User: The target is small ribosomal subunit protein bS6m from Propithecus coquereli: MPRYELALILKAMQRPETAAALKRTIEALMDRGAVVRALENLGERALPYKMSVHSQRHSRGGYFLVDFYAPTTAVESMMEHLSRDIDVIRPNIIKHPLTQEVKECEGIVPVPLEEKLYSTKKKKK

The starting antibody Fv, numbered sequentially along its heavy (H:) and light (L:) chains: VH: QVQLQQSGTELKKPGASVKISCKATGYPFNSGLIEWIKQRPGHGLEWIGEIDQIFGDTNYNENFKGKATFTANTSSNTVYMQLSSLTSEDSAVYYCARENFFIGFEYWGQGTLVTVSA VL: DIVMTQSQKFMSTSVGDRVSVTCKASQNIDEFLAWYQEKPGQSPKTLIYSADTRYSGVPDRFTGSASGTDFTLTITNVQSEDLAEYFCQQYYSSPYTFGGGTKLEIK

Computed backbone of the complex, before any changes:
Amino acid sequence: MPRYELALILKAMQRPETAAALKRTIEALMDRGAVVRALENLGERALPYKMSVHSQRHSRGGYFLVDFYAPTTAVESMMEHLSRDIDVIRPNIIKHPLTQEVKECEGIVPVPLEEKLYSTKKKKK
Amino acid sequence: QVQLQQSGTELKKPGASVKISCKATGYPFNSGLIEWIKQRPGHGLEWIGEIDQIFGDTNYNENFKGKATFTANTSSNTVYMQLSSLTSEDSAVYYCARENFFIGFEYWGQGTLVTVSA
Amino acid sequence: DIVMTQSQKFMSTSVGDRVSVTCKASQNIDEFLAWYQEKPGQSPKTLIYSADTRYSGVPDRFTGSASGTDFTLTITNVQSEDLAEYFCQQYYSSPYTFGGGTKLEIK
């Protein structure tokens, strides 16, 4: 099974609500055949730009990373699940750096954390 | 294996400052919140605050604002706590700890003894 | 701020006994309560998180429980290596706060 990272920005919420959102996210991964290796809490911080999702405008978010193995068929389904979760500001699933294709003359180049979290190539501000 | 390695014992005079380091190794991510805790005999444990290693955002216990300052060097996976204007009340063992959202303070450093005496 | 109270500062027991360390929160903290063990000359280590869940590698003689804002760490079949100070800590909201600690002595 390929290895992935989920970069997850949740609504700024109190700890019980954040815990509930994380638990259902991990359960949804495991329901799709994933094996979760690690969860990393990156803390609550200001977003680099205001994000509007689920009819709410957000200026802050709770940031998390999830390291997991999953079937390639699970990734699209998981992204759809996360897109419907009202507590999720931004989900992004990428291949883990150690499973990325080795490019000639560069070796394995890890994706910067900012790209994992925000993943847009265009800036409109 | 995850380890938090702190800098060694410090002996300081009143009015000086001190900078304590905490280096994380063996963790699958080069990120996460690092907590700082003070332990004095008879006063138990006090949470000083936290720093995010990547973005440098800080959250201080109100009782330590102006006393403690956190910084980070993400290239070396190291965070620092500086204590200013030292007094005898700052004599303590200081711990760094790694927070996991569900587990609390999952991993602890070995502690750094700071002694302030004239 | 949330006050965590450990009413017993010292406890004395014998190998094989059962002992309970108590901790009371000044307000509701849900399950966000951890227990730490600090052995002499060592840094704290996690025993229990989420009020009742044993951390990896912790013997099953250590049990956490909760009733409202009252939390209990129970040690059954006490062993000589259980000589330590035990702290509760809430991680419900900042500032995170600790109980005053309970030193367990083993005769």

Model: All structures and binding effects here are computed, and only experiments could confirm them.

User: What does H:F101→H do?

Model: In CDR-H3, H:F101 lies against target residues R15, T18, A19, L22, N41 and F64, and its backbone hydrogen-bonds to R15. Predicted binding is far weaker with histidine, and no reliable bound arrangement emerges. A smaller, more polar ring probably suits this partly hydrophobic pocket poorly.

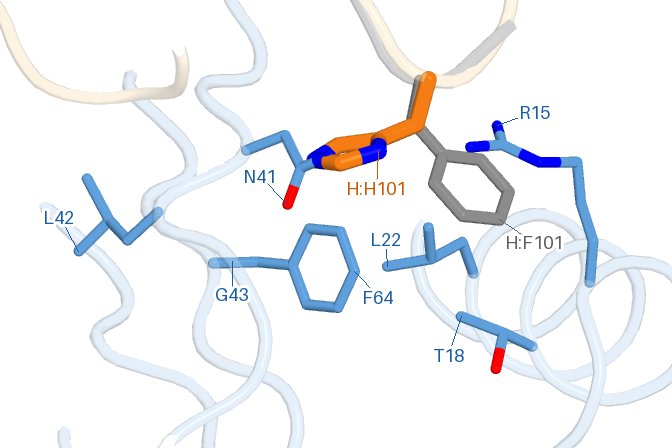
H:F101→H is overlaid on the earlier pose near R15, L22 and F64, with the old side chain gray, the new one orange and target residues blue. In every panel, a dashed line is a polar contact in that particular model; the text goes by what most predictions agree on, which may be fewer bonds.

User: What about H:N30→K?

Model: H:N30, in CDR-H1, has no lasting contact with the target. The replacement is computed to be favorable, and this design becomes the current lead. Lysine makes no lasting contact either, so the contacts leave the gain unexplained.

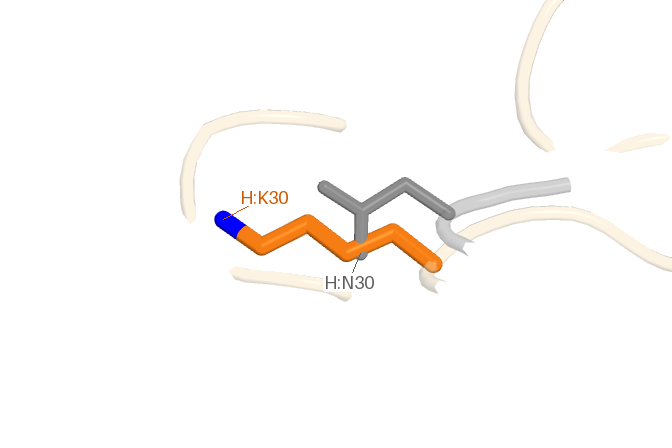
H:N30→K is shown with no target residue close enough to draw.

User: How does H:F101→V + L:F32→I fare?

Model: H:F101 fills the pocket by the target's L22 and F64, while L:F32 in CDR-L1 covers R15, P16 and A19. The pair comes out far behind in the prediction, with no dependable placement on the target. Losing both rings may leave that helix poorly covered, though this design cannot apportion the blame.

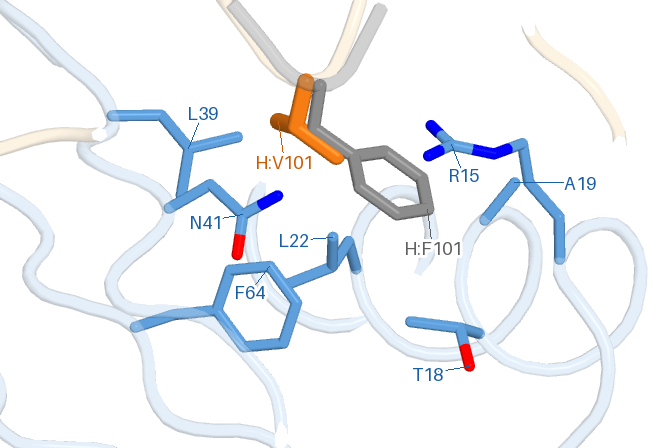
H:F101→V is overlaid on the earlier pose among R15, A19, L22 and F64.

User: And H:L33→D?

Model: H:L33 in CDR-H1 rests on the target's N41, and their backbones share a hydrogen bond. Aspartate is computed to be strongly unfavorable. The complex has no trustworthy pose, plausibly because a charge is costly to bury against this strand.

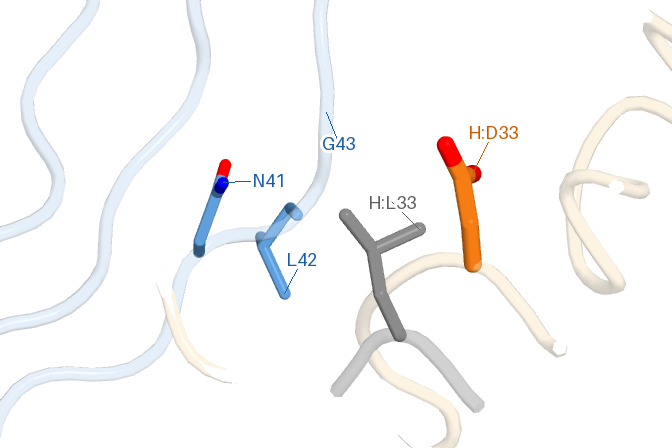
H:L33→D is shown beside N41, L42 and G43.

User: What happens with H:G32→K + H:F102→W?

Model: H:G32 in CDR-H1 just grazes the target's E40, N41 and L42, and H:F102 in CDR-H3 sits against A19, L22, K23 and L39. Predicted binding is much weaker, and the antibody's placement becomes uncertain. Both replacements add bulk, so either could crowd the interface.

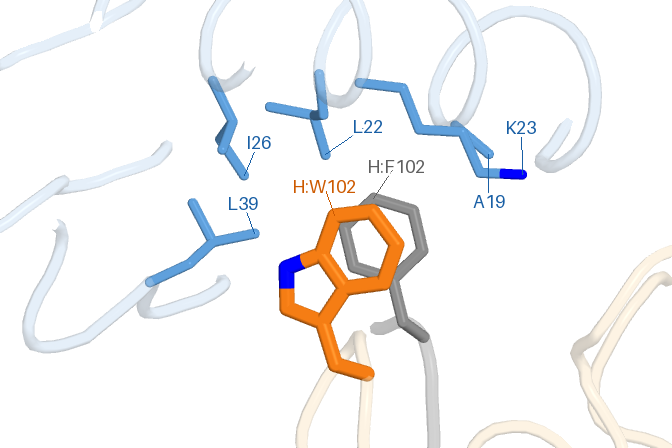
H:F102→W is shown near A19, L22, K23, I26 and L39.

User: What does the prediction say about H:D57→S?

Model: H:D57 in CDR-H2 forms a salt bridge with the target's R45. The design comes out about level with the current lead, which stays. Serine hydrogen-bonds to R45 instead, suggesting that a neutral polar partner is enough here.

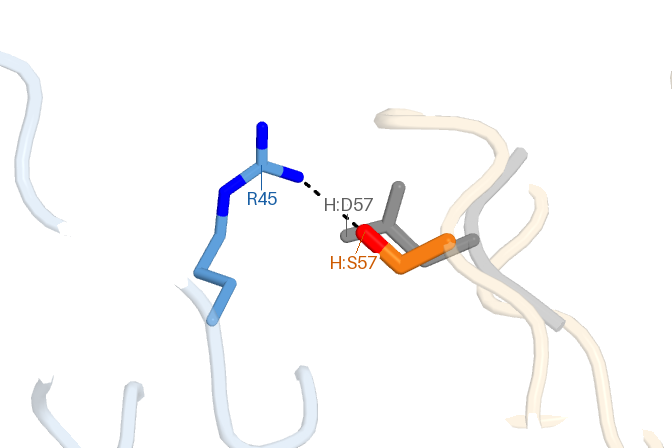
H:D57→S is shown next to R45.

User: And H:G32→K by itself?

Model: This glycine only skims the target strand from E40 to L42. Lysine alone comes out far behind in the prediction, again without a reliable pose, so it could account for the earlier pair's setback. Despite the nearby acidic E40, there seems to be no room for a long side chain.

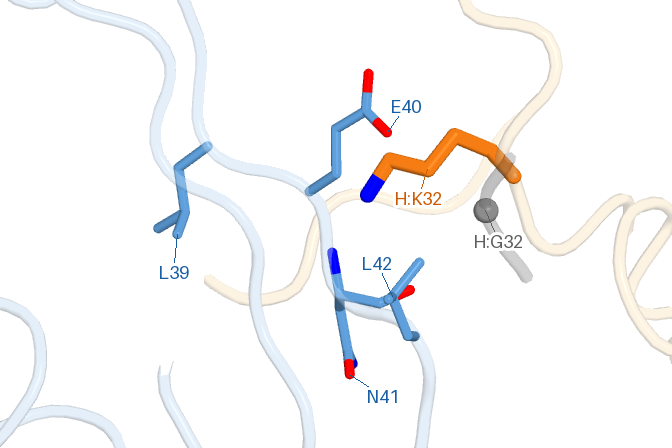
H:G32→K is shown alongside L39, E40, N41 and L42.

User: How about H:F55→E?

Model: The ring of H:F55, in CDR-H2, contacts the target's R45, Y63, L113 and L117. Glutamate is computed to be unfavorable. It forms a salt bridge with R45 but leaves the other residues behind. The pose shifts, separating H:I54 from L113 and H:F29 from E40 and D67. The new charge pair apparently cannot make up for the lost hydrophobic surface.

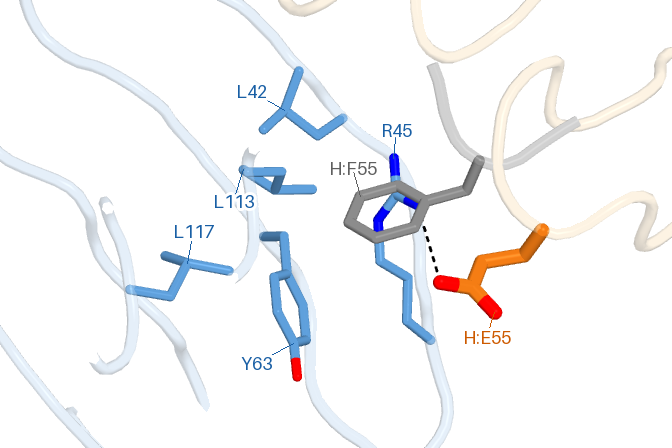
H:F55→E is shown with R45, Y63, L113 and L117.

User: What comes of H:F29→Y + L:D30→Y?

Model: H:F29 in CDR-H1 leans on the target's A38, E40 and D67, and L:D30 in CDR-L1 only brushes P16. Predicted binding is stronger, so both replacements pass into the current lead. L:Y30 now lies against P16 and L:Y92 gains contact with R15, while H:Y29 lightly touches R3, E40 and D67. A ring against proline could help, as could a hydroxyl near acidic residues, but neither replacement can be credited alone.

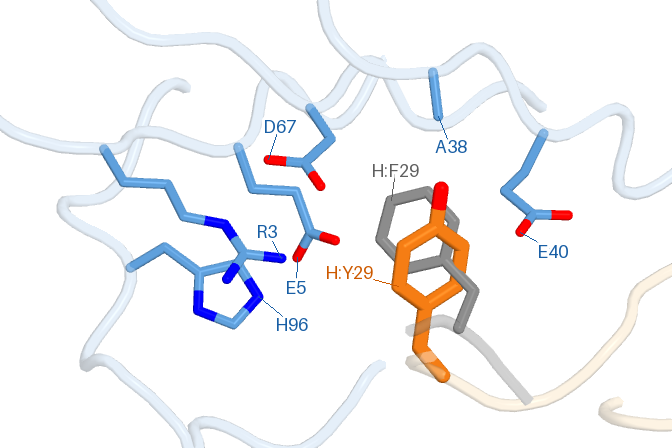
H:F29→Y is shown near R3, E5, E40, D67 and H96.

User: What does H:F102→W do on its own?

Model: H:F102 nestles among the target's A19, L22, K23 and L39. Tryptophan comes out far behind in the prediction. It retains L22 and L39 and reaches I26, but gives up A19 and K23, and the salt bridge from L:E31 to K23 disappears. Although the heavy chain gains contacts with N41 and L42, the larger ring probably disturbs the fit along the helix.

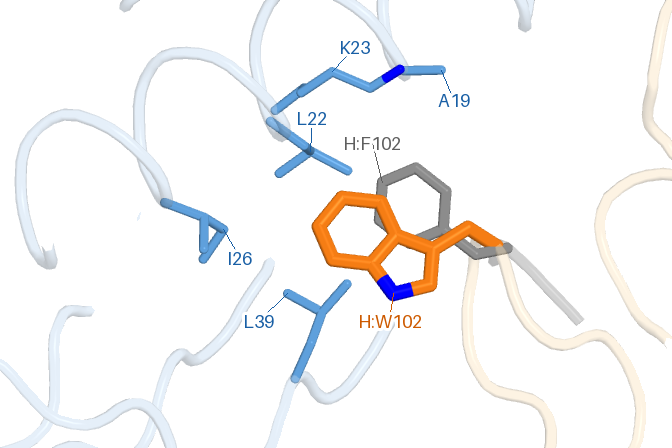
H:F102→W is shown among A19, L22, K23, I26 and L39.

User: And H:F55→I?

Model: In the current lead, H:F55 spans the target's L42, R45, Y63, L113 and L117. Predicted binding is much weaker with isoleucine, which keeps only R45. Taken with glutamate, this suggests that the patch needs the reach and flat face of a ring, and that hydrophobicity alone is insufficient.

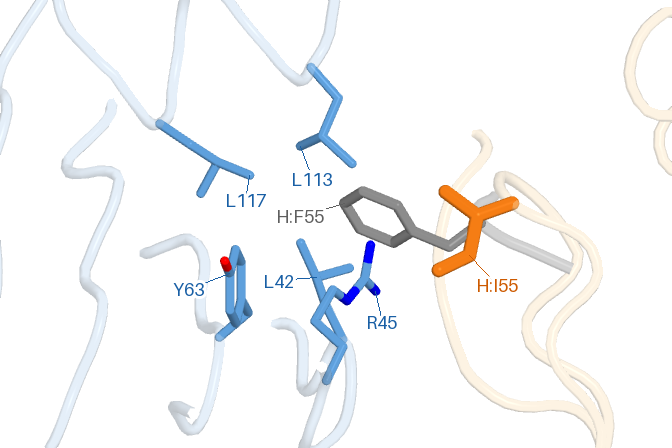
H:F55→I is shown with L42, R45, Y63, L113 and L117.

User: How does H:F101→V do without the light-chain replacement?

Model: H:F101 reaches from the target helix bearing R15 and L22 across to N41 and F64. Valine alone is computed to be strongly unfavorable. It keeps the backbone hydrogen bond and touches R15 and L22, but loses T18, A19, N41 and F64. Neighbors pick up some contacts, yet L:E31 parts from K23 and L:Y92 from R15. Valine appears too short to fill the pocket.

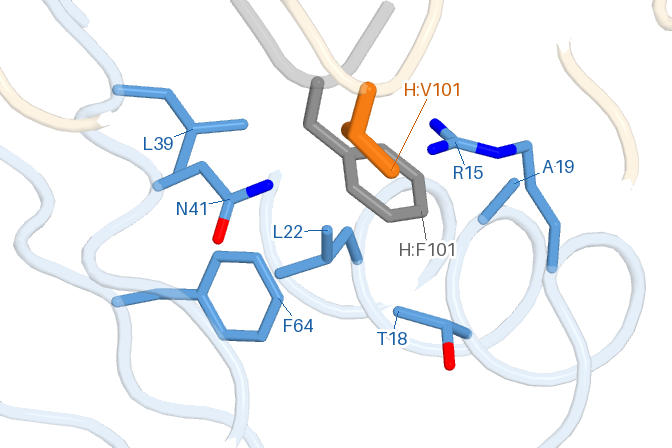
H:F101→V is shown among R15, T18, A19, L22, N41 and F64.

User: What about H:D52→S?

Model: H:D52 in CDR-H2 makes a salt bridge with the target's R45. Serine comes out ahead in the prediction and joins the current lead. It hydrogen-bonds to the backbone of L42, while H:L33 gains contact with L42 and G43 and a backbone hydrogen bond with N41. The small neutral side chain may let the antibody settle closer to this strand, with H:D57 still available to pair with R45.

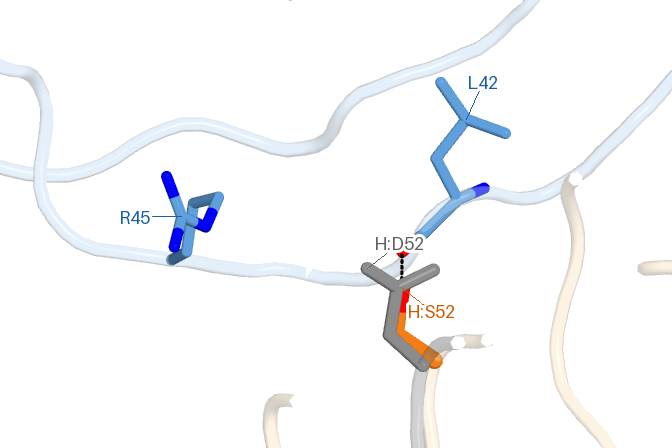
H:D52→S is shown beside L42 and R45.

User: What is the effect of H:F101→N?

Model: H:F101 still contacts the target's R15, T18, A19, L22, N41 and F64. With asparagine, predicted binding is far weaker. It adds a hydrogen bond to R15 but stays against only R15 and L22, and the salt bridge between L:E31 and K23 is lost. Like histidine and valine, it probably lacks the broad nonpolar surface this pocket needs.

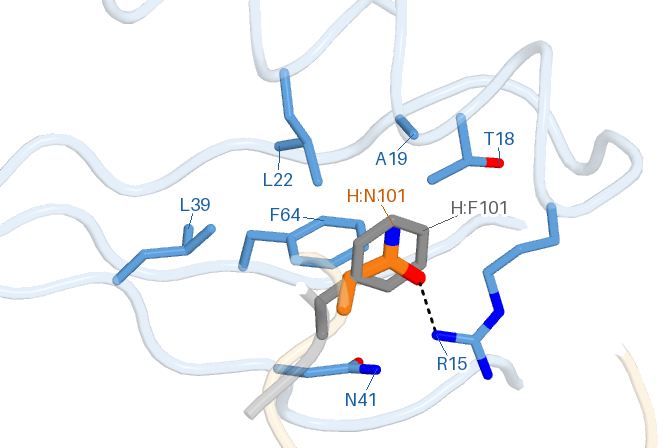
H:F101→N is shown near R15, L22, N41 and F64.

User: And L:S93→G?

Model: L:S93 in CDR-L3 makes no persistent contact with the target. The replacement is computed to be roughly neutral and is not carried forward. Glycine makes no steady contact either, so this side chain seems to matter little.

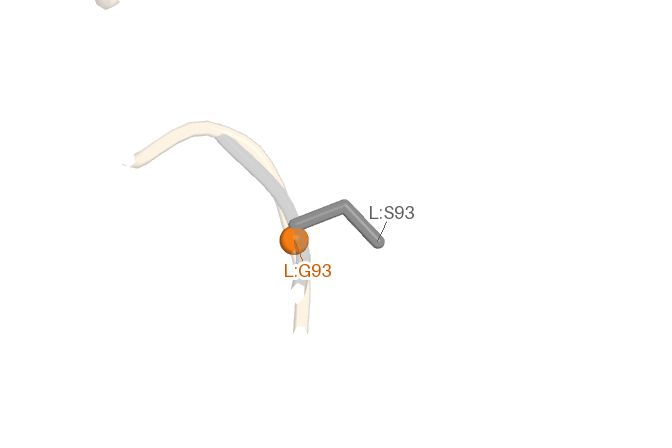
L:S93→G is shown with no target residue within drawing range.

User: How does L:Y30→I compare?

Model: L:Y30 lies against the target's P16. Predicted binding is about unchanged, and the current lead keeps tyrosine. Isoleucine only grazes P16, which suggests that close contact from this position is optional.

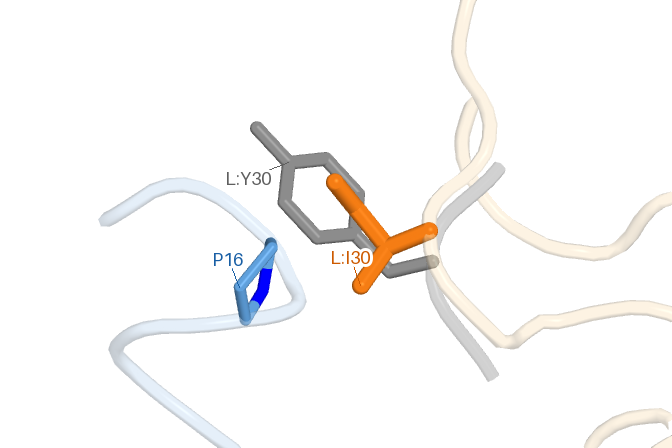
L:Y30→I is shown next to P16.

User: What about H:F102→L?

Model: H:F102 touches the target's A19, L22, K23 and L39. Leucine comes out about even in the prediction, so the current lead stands. It preserves those contacts, while elsewhere H:Y27 hydrogen-bonds to R3 and H:Y29 meets A38. Set beside tryptophan, this points to a site that accepts a moderately sized hydrophobic side chain, aromatic or not.

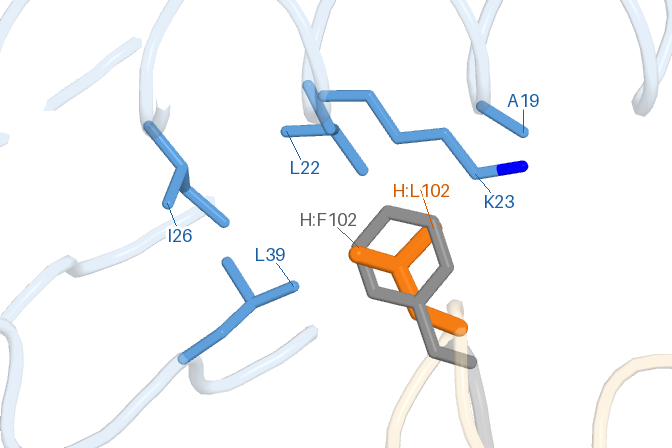
H:F102→L is shown among A19, L22, K23, I26 and L39.

User: Which design is best overall?

Model: It is the one carrying H:F29→Y + H:N30→K + H:D52→S + L:D30→Y: VH: QVQLQQSGTELKKPGASVKISCKATGYPYKSGLIEWIKQRPGHGLEWIGEISQIFGDTNYNENFKGKATFTANTSSNTVYMQLSSLTSEDSAVYYCARENFFIGFEYWGQGTLVTVSA VL: DIVMTQSQKFMSTSVGDRVSVTCKASQNIYEFLAWYQEKPGQSPKTLIYSADTRYSGVPDRFTGSASGTDFTLTITNVQSEDLAEYFCQQYYSSPYTFGGGTKLEIK

Its predicted binding is far stronger than the starting antibody's, and its interface is modelled with confidence. Here H:Y29 hydrogen-bonds to the target's E5, D67 and H96, a closer engagement than when it first appeared.

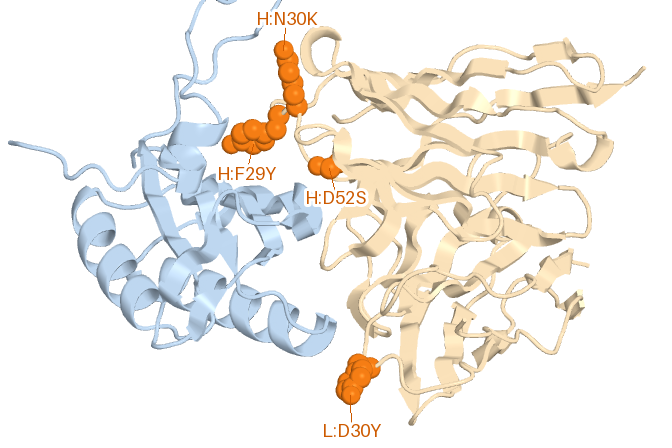
The whole final complex is shown with the target pale blue, the binder pale orange and the side chains that differ from the start as orange spheres.

User: What does this target want from a binder?

Model: The predictions favor phenylalanine at H:101, bridging the target's R15 helix and F64, and at H:55, covering L42, R45, Y63, L113 and L117. H:102 needs a hydrophobic side chain that fits by L22 and L39, with phenylalanine and leucine about equal.

Along the target strand from E40 to G43, they favor glycine at H:32, leucine at H:33 and serine at H:52, which appear to allow close backbone hydrogen bonding. H:57 can offer R45 either aspartate or serine. Lysine at H:30 is favored for unclear reasons, and the tyrosines at H:29 and L:30 are favored as a pair, although L:30 also accepts isoleucine.

The best design also keeps H:R98 paired with E40, H:E99 with N41 and L:E31 with K23, while L:F32, L:Y91, L:Y92 and L:Y96 gather around R15 and P16. None of these was replaced alone, so their individual worth is unknown.

The predictions argue against smaller or more polar side chains at H:101 and H:55, tryptophan at H:102, lysine at H:32 and aspartate at H:33. On this surface, a new salt bridge or hydrogen bond is not expected to repay the loss of a well-fitted ring.